# Nanobody recognition of an Asp23/Gls24 family protein

The target was an Asp23/Gls24 family envelope stress response protein from Actinomycetota, or possibly one domain of it.

Target sequence: MEGQASISSEVLARYAADAAREIDGVRGLVASQLYRHRGVRVSSEDGAVSIELHLDVDWGARFPELGRDVQQRVLEYLERMTGSRPAAVNVVIDSVGPSQ

Starting nanobody (VHH): EVQLVESGGGVVQPGGSLRLSCAASGFTFSTSNMYWYRQAAGIERELIASISSDGIIYYVDSVKGRFTISRDNSENTMYLQMNSLRAEDTGLYYCAKGNDGGGMSGGDADDAAYWGQGTLVTVSS

The target site comprised helical residues (F63, P64, G67, R68, Q71), a stretch of strand (V91 to I93) and loop residues (W59 to R62, D94, V96). Numbering is sequential along each chain and follows no antibody scheme. All structures and effects of edits were computed, not measured. Each mutant was compared with its parent, the best design up to that point.

## 1. G107E

G107E put an acid into CDR3 of the starting binder, whose pose was too uncertain to assign contacts. For this mutant, predicted affinity fell. Its pose was also unresolved, leaving the loss unexplained.

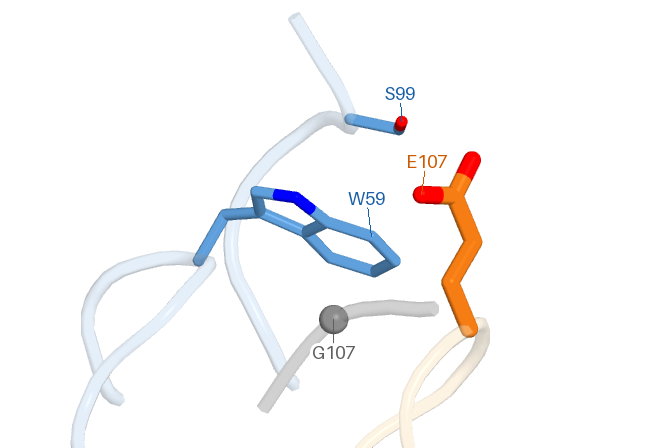
G107E near target W59 and S99 (blue), with the old residue gray, the new one orange and the parent laid onto the mutant's pose. Throughout, dashed lines are the polar contacts of just the one model drawn; the text counts only contacts that most of the models share.

## 2. M104G

M104G removed a CDR3 side chain with no established partner. The edit weakened predicted binding. No reliable complex emerged to show why, and methionine stayed.

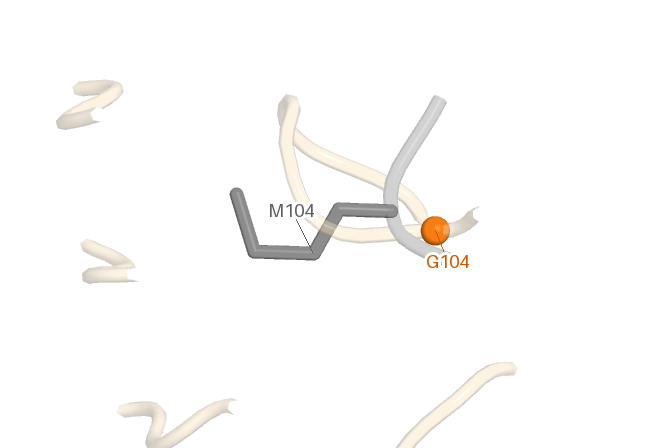
M104G, with the parent laid onto the mutant's pose and no target residue close enough to draw.

## 3. Y58R

Y58R exchanged a CDR2 aromatic ring, its contacts unknown, for a positive charge. Modeling suggested that the binder lost affinity. Its placement remained uncertain, so no cause could be assigned.

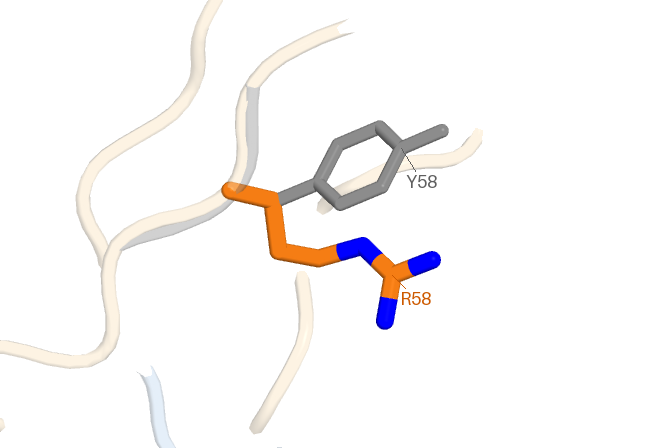
Y58R, with the parent laid onto the mutant's pose and no target residue nearby.

## 4. I56W/S105W

I56W/S105W introduced tryptophans into CDR2 and CDR3, again at positions without defined partners. If these edits were made, binding would probably be compromised. The added aromatic surface produced no dependable pose, and the starting design remained the parent.

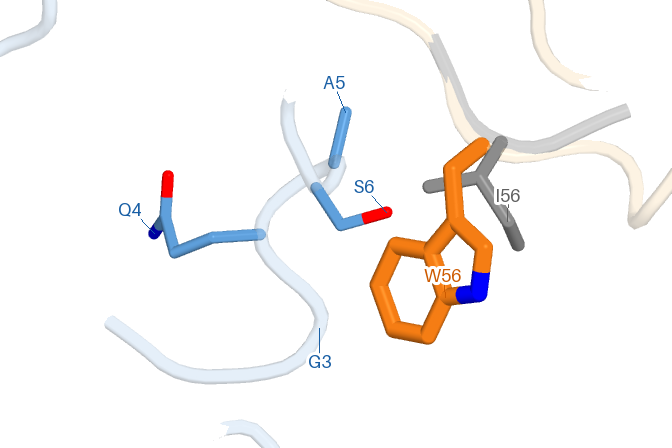
I56W near target G3, Q4, A5 and S6, with the parent laid onto the mutant's pose.

## 5. T31D/G102S

T31D/G102S altered CDR1 and CDR3, where neither old residue had assignable contacts. Predicted affinity rose, and both edits were carried forward. An interface could now be described, although neither D31 nor S102 touched the target consistently. An indirect effect on loop shape was plausible, but could not be attributed to either edit alone.

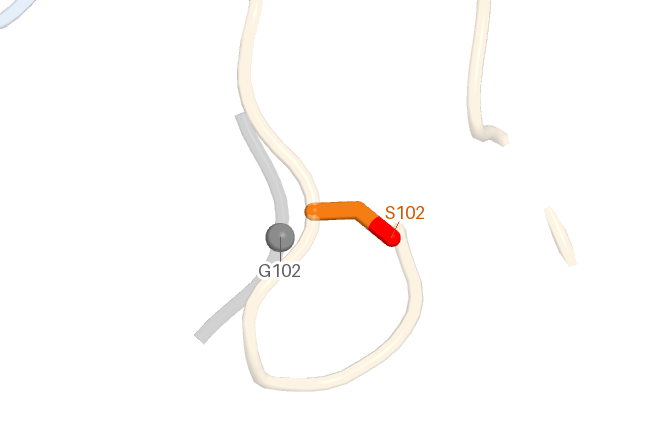
G102S, with no target residue close enough to draw.

## 6. G106L

G106L replaced a CDR3 glycine that shared a main-chain hydrogen bond with target A61. The edit greatly weakened predicted binding, and the binder could no longer be placed reliably. Glycine probably allowed a close approach or backbone conformation unavailable to leucine.

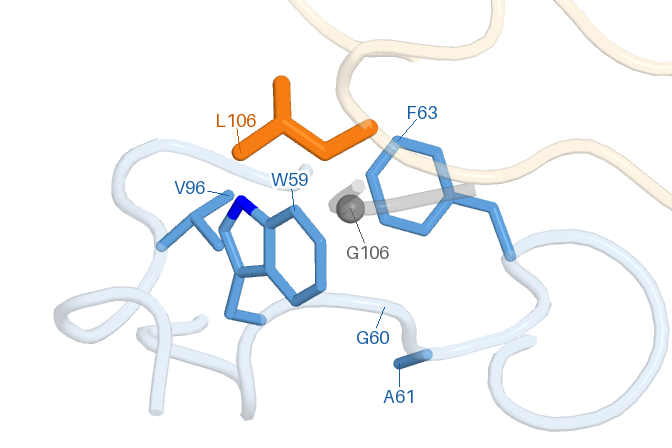
G106L beside target W59, G60, A61, F63 and V96.

## 7. Y58L

Y58L removed the CDR2 ring that rested against target F63 and I93. In the model, the binder lost much of its affinity, along with its defined pose. Hydrophobicity alone appeared insufficient here, perhaps because leucine lacked the reach and flat face of tyrosine.

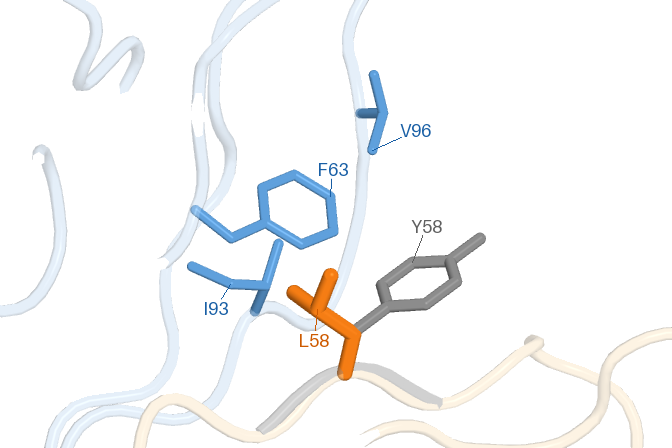
Y58L laid onto the parent's pose, near target F63, I93 and V96.

## 8. M104V/S105L

M104V/S105L changed adjacent CDR3 residues. M104 lay against target F63 and P64 and shared a backbone hydrogen bond with F63, while S105 grazed target G60 through F63. With these edits, binding would probably be severely compromised. The mutant had no trustworthy pose. The short, β-branched valine, the added bulk at 105, or both may have disturbed the loop's fit.

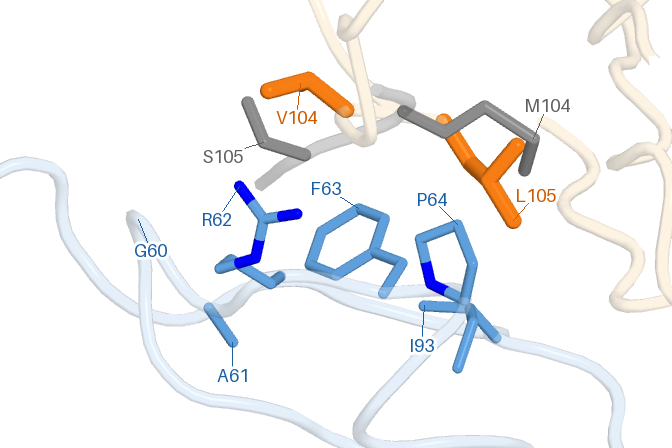
M104V/S105L beside target G60 through P64 and I93.

## 9. M104L

M104L placed leucine where methionine met target F63 and P64. Predicted affinity rose sharply, and the mutant became the parent.

L104 kept the packing and backbone bond to target F63 but gave up P64. In CDR2, I56 left target F63 and P64 and gained Q71, which also formed a hydrogen bond with the backbone of binder D54. Leucine, less flexible than methionine and longer than valine, may have helped both loops seat more favorably.

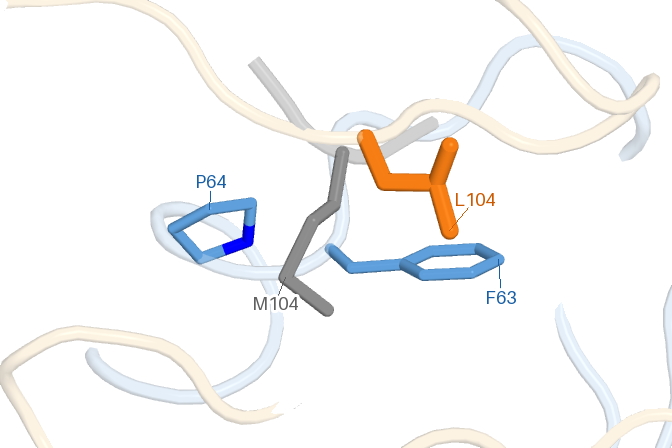
M104L beside target F63 and P64.

## 10. S105W/G107M

S105W/G107M enlarged two CDR3 residues: S105, which leaned on target R62, and G107, which skimmed target W59 and V96. The pair markedly weakened predicted binding. No dependable pose remained. Crowding was a possible cause, although the two contributions could not be separated.

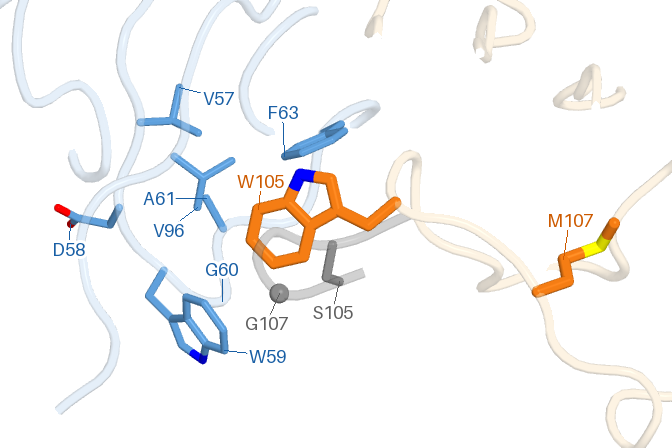
S105W/G107M laid onto the parent's pose, near target V57 through A61, F63 and V96.

## 11. G106R/G107R

G106R/G107R replaced consecutive glycines. G106 made main-chain hydrogen bonds with target G60 and A61, and G107 lightly touched target W59 and V96. Modeling suggested a large loss of affinity, and the binder's position became uncertain. Together with G106L, this hinted that position 106 tolerated large side chains poorly.

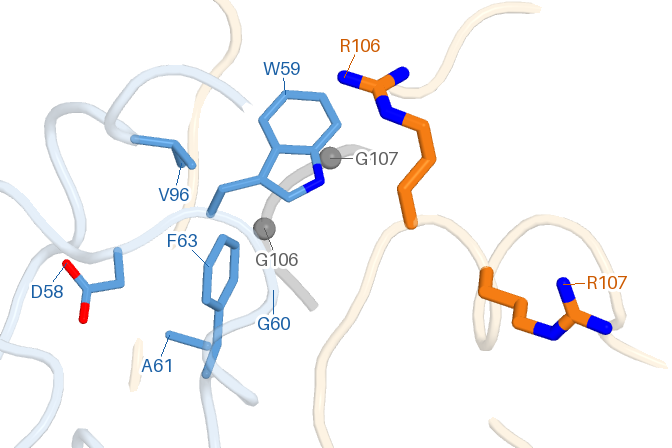
G106R/G107R laid onto the parent's pose, near target D58 through A61, F63 and V96.

## 12. L104G/S105H

L104G/S105H removed the leucine on target F63 and enlarged the serine on target R62. If both edits were made, binding would probably be badly compromised. G104 and H105 made only glancing contacts, and binder G106 lost its bonds to target G60 and A61. The loop had apparently loosened through loss of its hydrophobic anchor, the bulk of histidine, or both.

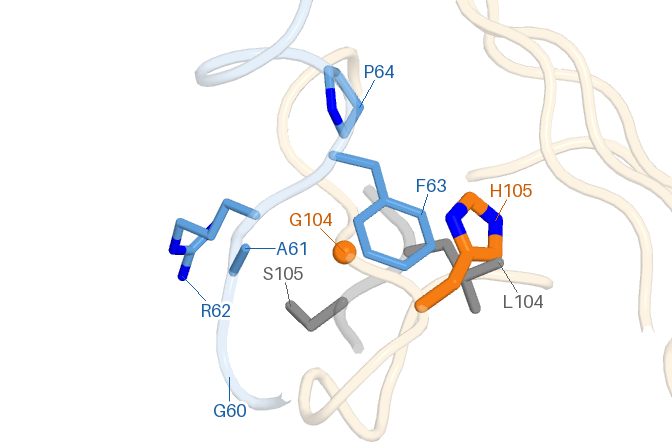
L104G/S105H beside target G60 through P64.

## 13. I56V/G107R

I56V/G107R shortened a CDR2 residue touching target G67, Q71, V91 and I93, and replaced the glycine that brushed target W59 and V96. Predicted affinity rose relative to the parent, and both edits were kept.

V56 retained target G67 and V91, while R107 lay against target W59 and hydrogen-bonded to its backbone. The backbones of binder G101 and S102 gained bonds to target R62, and L104 reached target P64, although L104 and G106 lost their main-chain bonds. This exchange of contacts may have been favorable overall, but neither edit could be credited alone. It also pointed to G106R as the likelier liability in mutant 11.

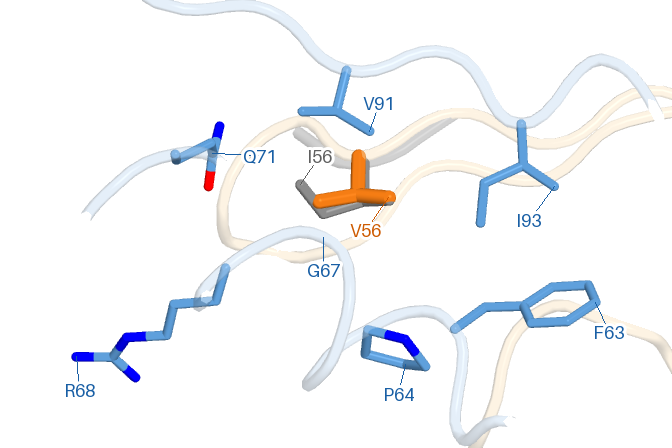
I56V among target F63, P64, G67, R68, Q71, V91 and I93.

## 14. N33D/A109D

N33D/A109D added two acids. N33 in CDR1 only grazed target P64, and A109 in CDR3 had no persistent partner. The edits strongly weakened predicted binding. Contacts at both positions were unchanged, but binder L104 lost its packing against target F63 and P64. The charges may have displaced CDR3 indirectly, though the contacts did not reveal how.

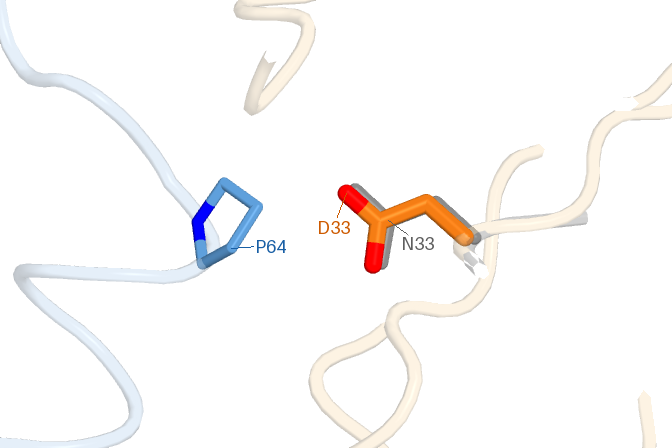
N33D beside target P64.

## 15. S105G

S105G removed a CDR3 side chain that, in this parent, rested on target F63. Modeling suggested that the binder gained affinity, and the edit was retained.

G105 scarcely met target F63, but binder R107 now shared a main-chain hydrogen bond with target W59, replacing its earlier bond there, and also bonded to the backbone of target G60. Binder Y58 gained contact with target V96. Glycine's small size and flexibility probably let neighboring residues settle more closely.

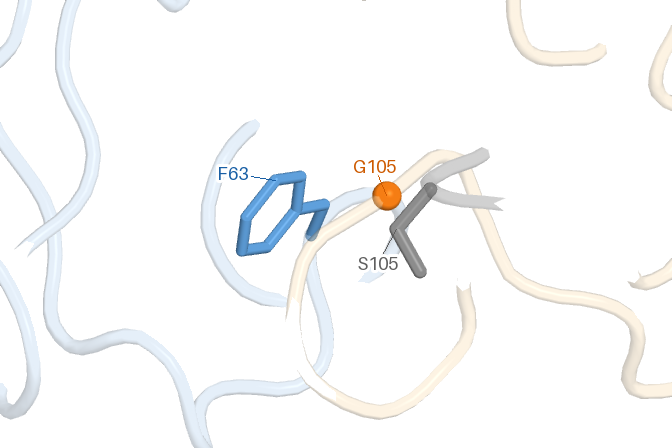
S105G beside target F63.

## 16. Y58R/L104F

Y58R/L104F changed the tyrosine covering target F63, I93 and V96 and the leucine against target F63 and P64. With these edits, binding would probably be greatly compromised, so the parent stood. No reliable pose was obtained. Arginine on a nonpolar patch and an oversized ring at 104 were both plausible causes.

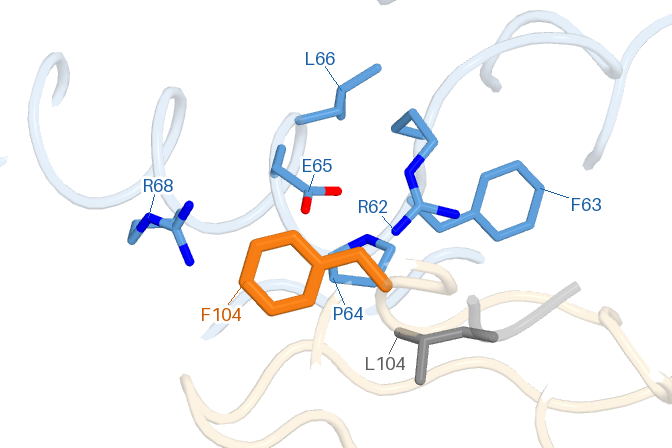
L104F laid onto the parent's pose, near target R62 through L66 and R68.

## What the predictions favored

The best design was mutant 15, carrying T31D/I56V/G102S/M104L/S105G/G107R. It had a confidently modeled interface and was predicted to bind far better than the start.

Final sequence: EVQLVESGGGVVQPGGSLRLSCAASGFTFSDSNMYWYRQAAGIERELIASISSDGVIYYVDSVKGRFTISRDNSENTMYLQMNSLRAEDTGLYYCAKGNDGSGLGGRDADDAAYWGQGTLVTVSS

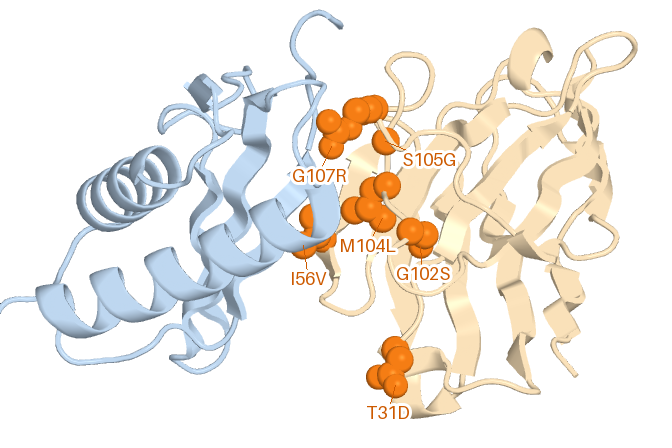
The final complex, with the target pale blue, the binder pale orange and side chains that differ from the start as orange spheres.

The predictions favored a hydrophobic center around target F63, with tyrosine at binder position 58 and leucine at 104. Beside it, binder I57 made backbone hydrogen bonds with target V91 and I93, while a compact aliphatic residue at 56 covered target G67 and V91. Binder S52 and Y59 added packing against target P64 and V92, respectively.

Polar contacts completed the site. Binder D54 and D108 formed salt bridges with target R68 and R62, respectively, and framework K64 bonded to the backbone of target D94, although none of these positions was varied. In CDR3, the backbone at 101 and 102 engaged target R62, and the favored arrangement had glycines at 105 and 106, followed by an arginine against target W59 and G60.

The predictions disfavored replacing binder Y58 with leucine or arginine, removing the side chain at 104, and enlarging G106. Bulk at 105, valine or phenylalanine at 104, and acids at 33 and 109 also accompanied predicted losses, but were examined only in paired edits.